Minibinder mutations against a bacterial type I restriction enzyme R protein N-terminal domain-containing protein

Target sequence: MSNITFARNLVKGKIAETIFAQMLRETKDFTVLEFGYEKIIPELVQQGHDKKNNDIIETLRTAPDFAVINQKTKKVQLVEVKYMRNLNLKYVLEDAVRMSKSWNPSYLFIATLDGFYFDGIDDIINNGGKISMFPAEYANIELQKRYLQILIDFEGKN

Starting binder sequence: EDPEVEEIEDKLEVLEELAEGLSVILKIRNLPNAELEELKAQGAAIKAELRAYIRDGALSPGERRSLRRKLRRFSREMERYMRRIARRIRRRQ

Every structure and every effect on binding described here is a computational prediction, and none is a measurement.

Candidate 1. As a result of E17R and Q93H, predicted affinity falls sharply from that of the starting design, which remains the baseline. Binder E17, in helix 1, forms a salt bridge with target R8. Binder Q93, at the C-terminus, lies against target L33 and E34 and hydrogen-bonds to the E34 backbone. The candidate cannot be placed reliably on the target, so its contacts are unknown. Arginine facing R8 could turn attraction into repulsion, but the change at 93 may also contribute.

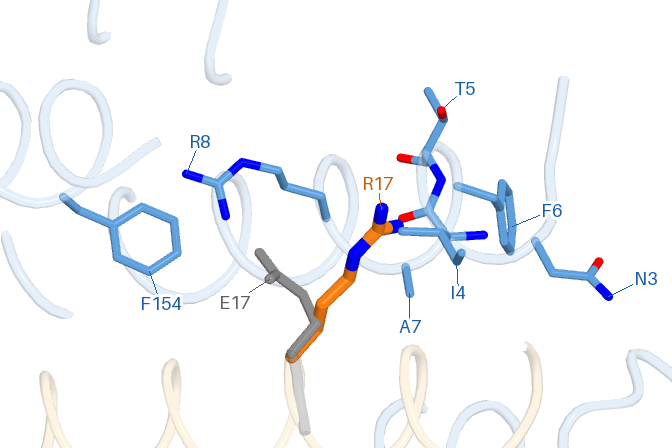
E17R laid onto the earlier design's pose near target I4, A7 and R8, with the old side chain gray, the new one orange and target residues blue. These views use one predicted model apiece and draw its polar contacts as dashes; the discussion ignores those that don't recur across predictions.

Candidate 2. The interface after I28F is predicted to be far less stable, and the mutation is dropped. Binder I28, in helix 1, rests against target T18, Q22 and I150. With phenylalanine there, no trustworthy binding arrangement emerges. Both side chains are hydrophobic, which suggests a problem of shape: a broad, rigid ring may not fit between these target helices.

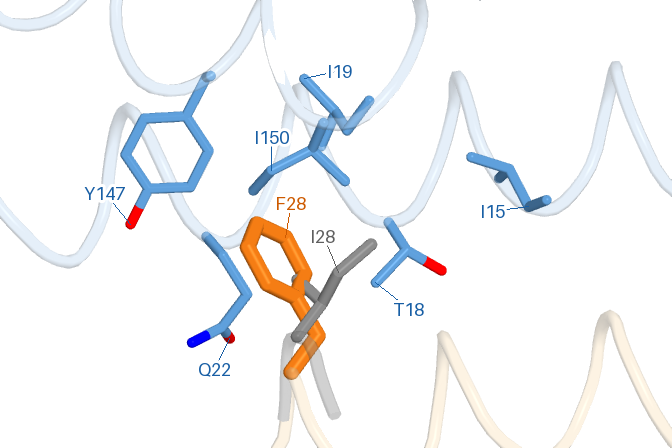
I28F with target I15, T18, I19, Q22, Y147 and I150.

Candidate 3. M78E is expected to leave the binder better able to bind the target, and this candidate becomes the baseline. Binder position 78, in helix 3, has no consistent contact with the target as either methionine or glutamate. The contacts do not explain the gain.

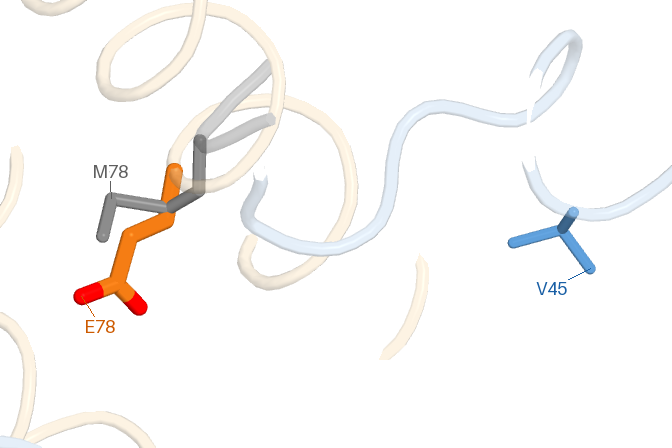
M78E with target V45.

Candidate 4. Set against the baseline, the E17V and I28M candidate has superior predicted binding, and both mutations carry forward. In the preceding model, binder E17 touches target I4 and R8 and hydrogen-bonds to N158. Valine gives up that bond, keeps I4 and R8, and adds V11. Binder M28 retains target T18 and I150, leaves Q22, and reaches I15, I19 and Y147, while binder V24 loses target F154. Both mutations extend nonpolar contact, and the flexible methionine seems suited to reaching between the target helices. Their separate contributions are unresolved.

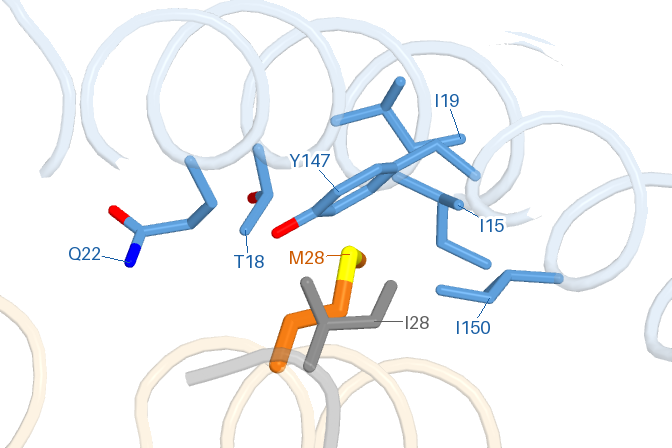
I28M with target I15, T18, I19, Q22, Y147 and I150.

Candidate 5. With M28H, predicted affinity drops steeply, so methionine stays. Histidine keeps target I150 and makes a hydrogen bond involving backbone with Q22, but gives up I15, T18, I19 and Y147. Binder R29 gains a hydrogen bond to target T18, while binder V17 loses target V11 and binder I25 loses T18. The new polar bonds appear to be a poor exchange for the hydrophobic contact. Like phenylalanine, histidine may also be too rigid for the site.

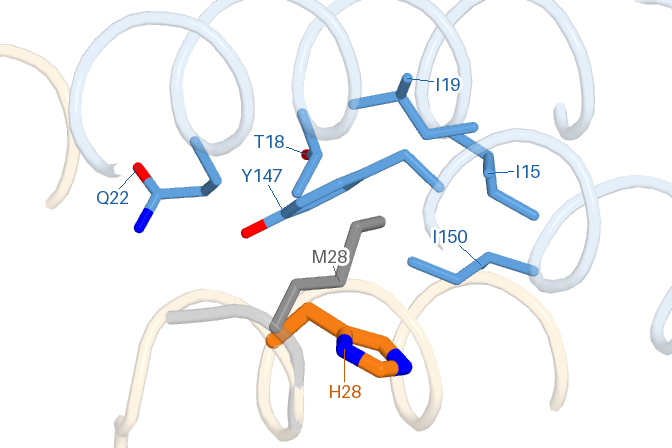
M28H with target I15, T18, I19, Q22, Y147 and I150.

Candidate 6. After L18K and E20D, the modelled interface is plausibly more stable, and the pair joins the baseline. Binder L18 touches target L44, whereas lysine only grazes V11. Binder E20 lies against target F154 and forms a salt bridge with K157, whereas the shorter aspartate just brushes F154 and N158. Both helix 1 positions lose contact, so the contacts do not account for the improvement, and neither mutation can be credited alone.

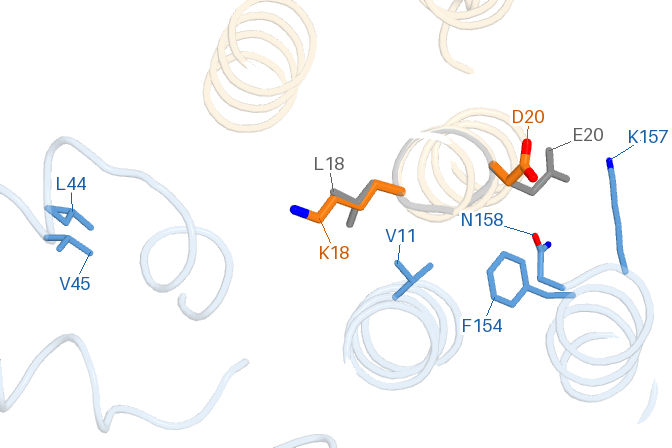
E20D and L18K with target V11, L44, V45, F154, K157 and N158.

Candidate 7. I25R is predicted to leave the binder about as able to bind as before, and the baseline keeps isoleucine. Binder I25, in helix 1, sits against target K14, I15 and T18. Arginine preserves these contacts, presumably through its aliphatic stem, and adds a hydrogen bond to T18. However, binder M28 loses target I15 and binder R29 loses T18, so gains and losses may cancel.

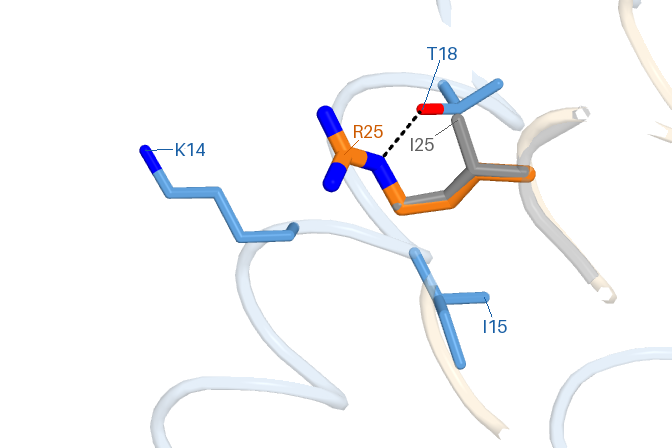
I25R with target K14, I15 and T18.

Candidate 8. Compared with the baseline, the V14A and M28R candidate has far inferior computed binding and is set aside. Binder V14 normally covers target I4 and A7, and binder M28 fills the patch around target I15, I19, Y147 and I150. The candidate has no dependable placement. Alanine would cover less surface and arginine would bring charge into a largely nonpolar site, so either could be responsible.

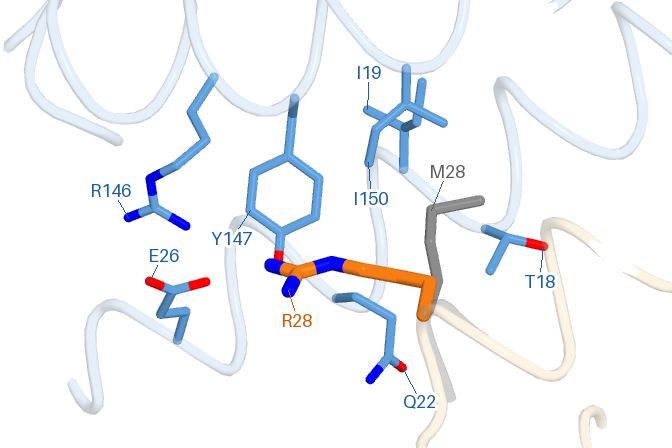
M28R laid onto the earlier design's pose, with target T18, I19, Q22, Y147 and I150.

Candidate 9. Following E78M and R87E, predicted affinity holds, and the baseline is unchanged. Neither of these binder helix 3 positions engages the target consistently, before or after mutation. Restoring methionine at 78 has no evident cost in this combination, which cautions against treating glutamate there as a requirement.

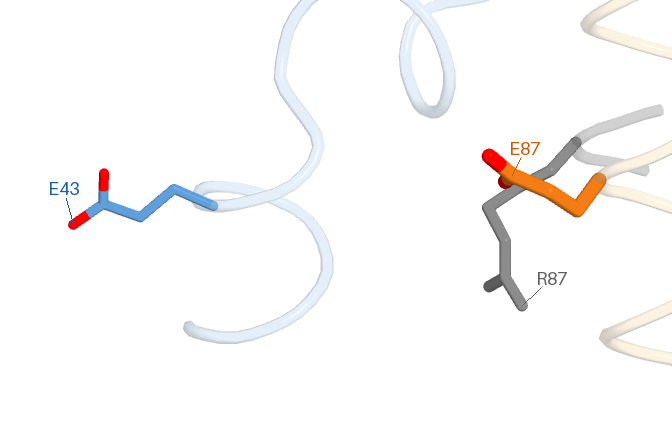
R87E with target E43.

Candidate 10. The interface after D20E and M28I is expected to be less stable, and neither reversion is kept. Binder E20 recovers its contact with target F154 and its salt bridge with K157. Binder I28 returns to target T18, Q22 and I150, giving up I15, I19 and Y147. Losing methionine's reach is a plausible cause, though the simultaneous change at 20 prevents a firm assignment. The restored salt bridge is not enough to preserve predicted binding.

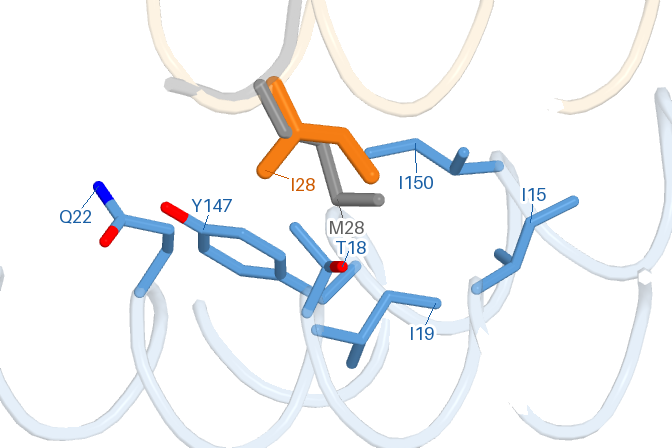
M28I with target I15, T18, I19, Q22, Y147 and I150.

Candidate 11. I25R with M82H is predicted to leave binding ability about the same, and neither is adopted. Arginine at binder position 25 behaves as in candidate 7, keeping target K14, I15 and T18 and hydrogen-bonding to T18, while binder M28 again loses I15 and binder R29 loses T18. Binder M82 touches target I41 and V45 in the starting model, but has no steady contact in this baseline. Histidine has none either, consistent with it adding little.

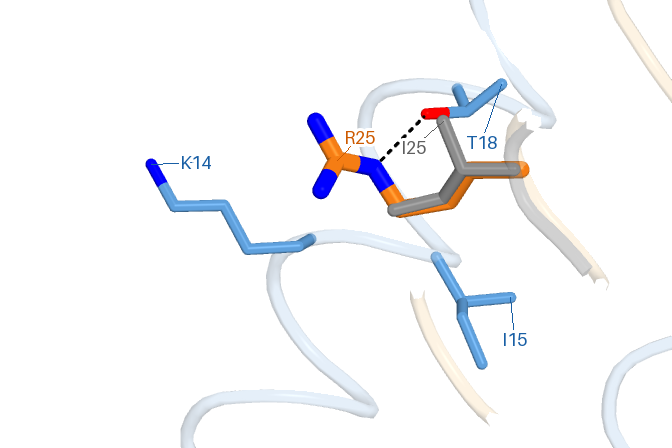
I25R with target K14, I15 and T18.

Candidate 12. Against the baseline, the R29K and Q93M candidate shows inferior predicted binding and is discarded. Binder R29, in helix 1, contacts target T18 and Q22 and forms a salt bridge with E34, despite lying near the positive target R25. Lysine keeps T18 and the unfavorable neighboring charge but loses Q22 and the salt bridge. Binder M93 loses glutamine's hold on target L33 and E34, and binder M28 loses target I15. Both mutations remove a link to E34, which may explain their joint cost.

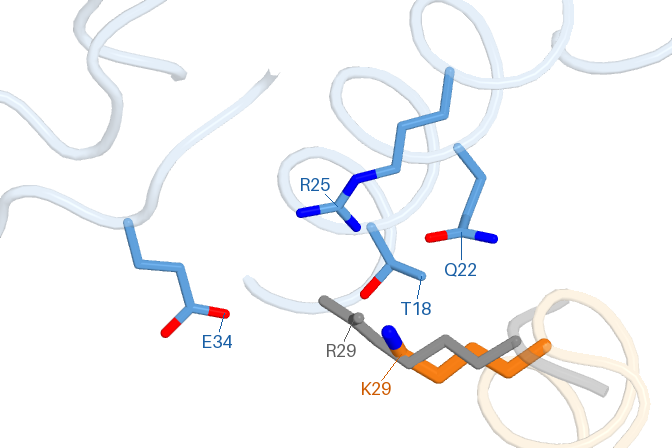
R29K with target T18, Q22, R25 and E34.

Candidate 13. As a result of D20G and R29V, computed affinity decreases greatly, and the baseline stands. The bound arrangement is too uncertain to read contacts from. Binder D20 only skims target F154 and N158, but glycine could destabilize helix 1. Valine at binder position 29 is short and uncharged, so it cannot replace arginine's salt bridge to target E34. Either effect could contribute.

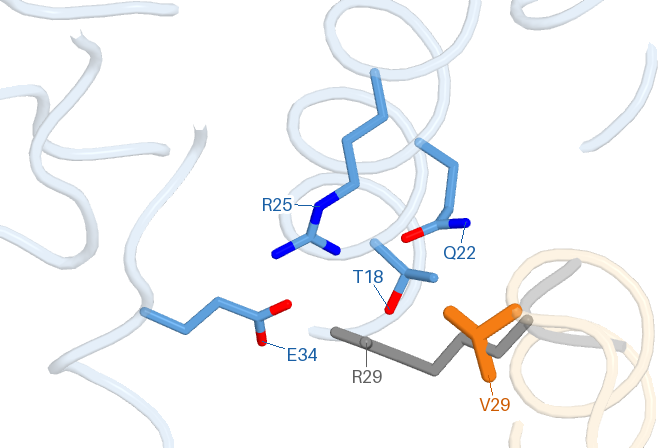
R29V laid onto the earlier design's pose, with target T18, Q22, R25 and E34.

Candidate 14. After D20Y and I25D, the modelled interface is plausibly as stable as before, and the mutations are not retained. Binder Y20 makes fuller contact than aspartate, lying against target F154 and K157. Binder D25 gives up target K14 and I15 but still touches T18 and hydrogen-bonds to it. Binder R29 also gains a hydrogen bond to T18, while binder V17 loses target R8 and V11. Both mutated positions appear tolerant, although one change could be masking the other.

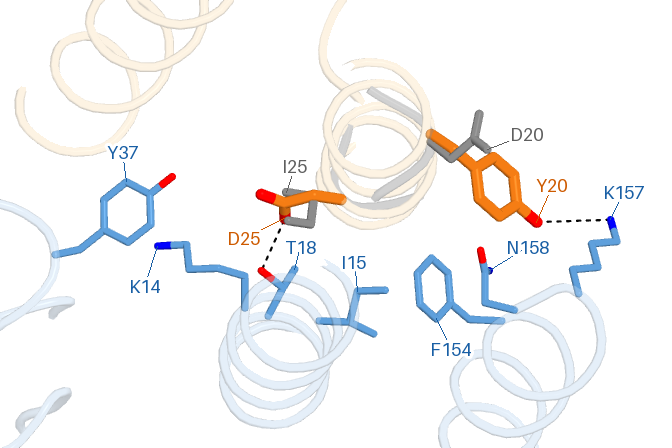
I25D and D20Y with target K14, I15, T18, F154 and K157.

Candidate 15. R29E with I89M is expected to leave the binder less able to bind, so both are dropped. Binder E29 still touches target T18 and Q22 and removes the like-charge pairing with target R25, but the salt bridge to E34 is gone. Binder position 89, in helix 3, loses a marginal contact with E34. Elsewhere, binder D20 gains a salt bridge with target K157, and binder R90 comes near the like-charged target K39. Loss of the E34 salt bridge is a likely contributor, as it would fit lysine and valine at 29 too.

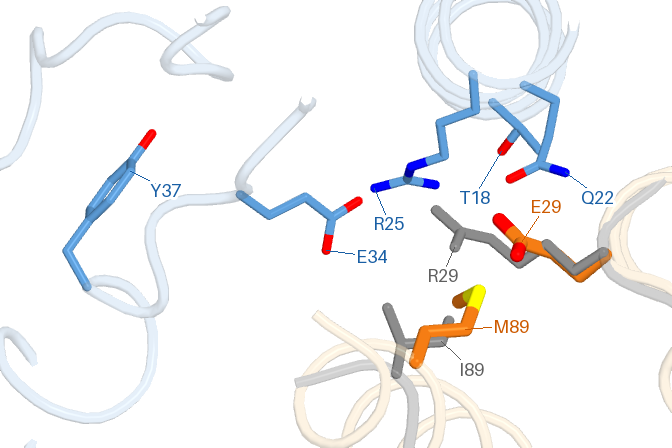
R29E and I89M with target T18, Q22, R25, E34 and Y37.

Candidate 16. Set beside the baseline, the E13W and V17L candidate has much poorer predicted binding and is not kept. Binder E13 touches target I4 and forms a salt bridge with R8. Tryptophan contacts both but cannot pair with the charge. Binder L17 keeps target R8 but trades I4 and V11 for A7, F154 and N158. Binder M28 also loses target I15, and binder R90 comes against the like-charged target K39. The larger side chains may shift helix 1, though their effects cannot be separated from each other or from the lost salt bridge.

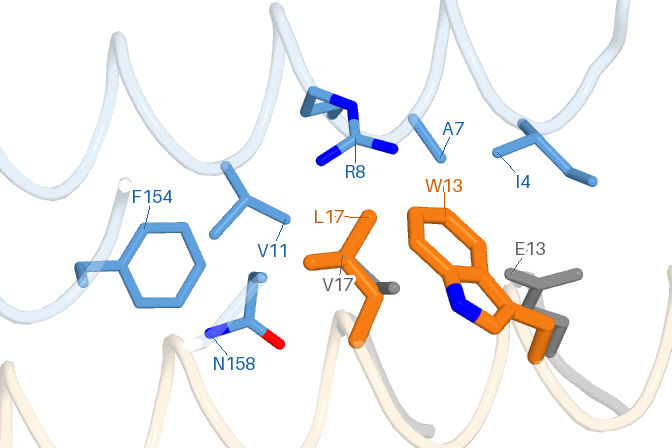
V17L and E13W with target I4, A7, R8, V11, F154 and N158.

The best design overall is candidate 6, carrying E17V, L18K, E20D, I28M and M78E. It has a confidently modelled interface and is predicted to bind far better than the starting design.

Final binder sequence: EDPEVEEIEDKLEVLEVKADGLSVILKMRNLPNAELEELKAQGAAIKAELRAYIRDGALSPGERRSLRRKLRRFSREEERYMRRIARRIRRRQ

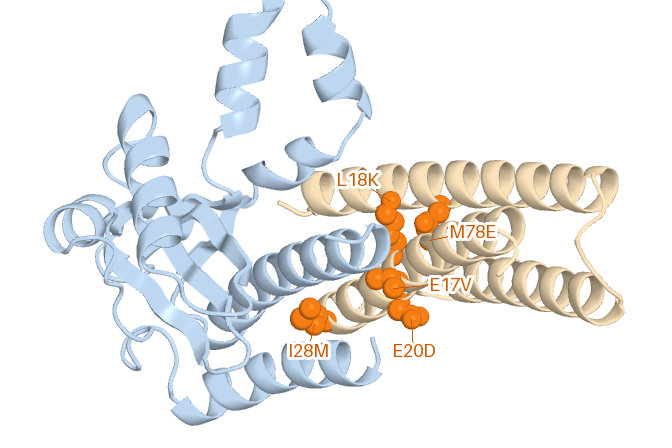
The final complex, with the target pale blue, the binder pale orange and side chains that differ from the start as orange spheres.

The predictions favor a binder whose helix 1 carries most of the interface. The clearest preference is at binder position 28, where a flexible, nonpolar methionine reaches target I15, T18, I19, Y147 and I150. Rings are strongly disfavored there, and arginine is suspect. Compact binder V14 and V17 cover the target patch formed by I4, A7, R8 and V11, and binder E13 pairs with R8. Binder R29 and Q93 hold target E34 through its side chain and backbone, respectively. These preferences rest on paired mutations, but they argue against bulk or positive charge facing target R8 and against giving up the links to E34.

Binder V24 and I25 cover target I15, although position 25 accepts arginine and, alongside Y20, aspartate. Binder position 20 appears flexible in its requirements, with glycine a possible exception, and 78, 82 and 87 show no clear side-chain need. An added hydrogen bond or salt bridge does not reliably improve predicted binding to this target, particularly when it costs nonpolar contact around binder position 28.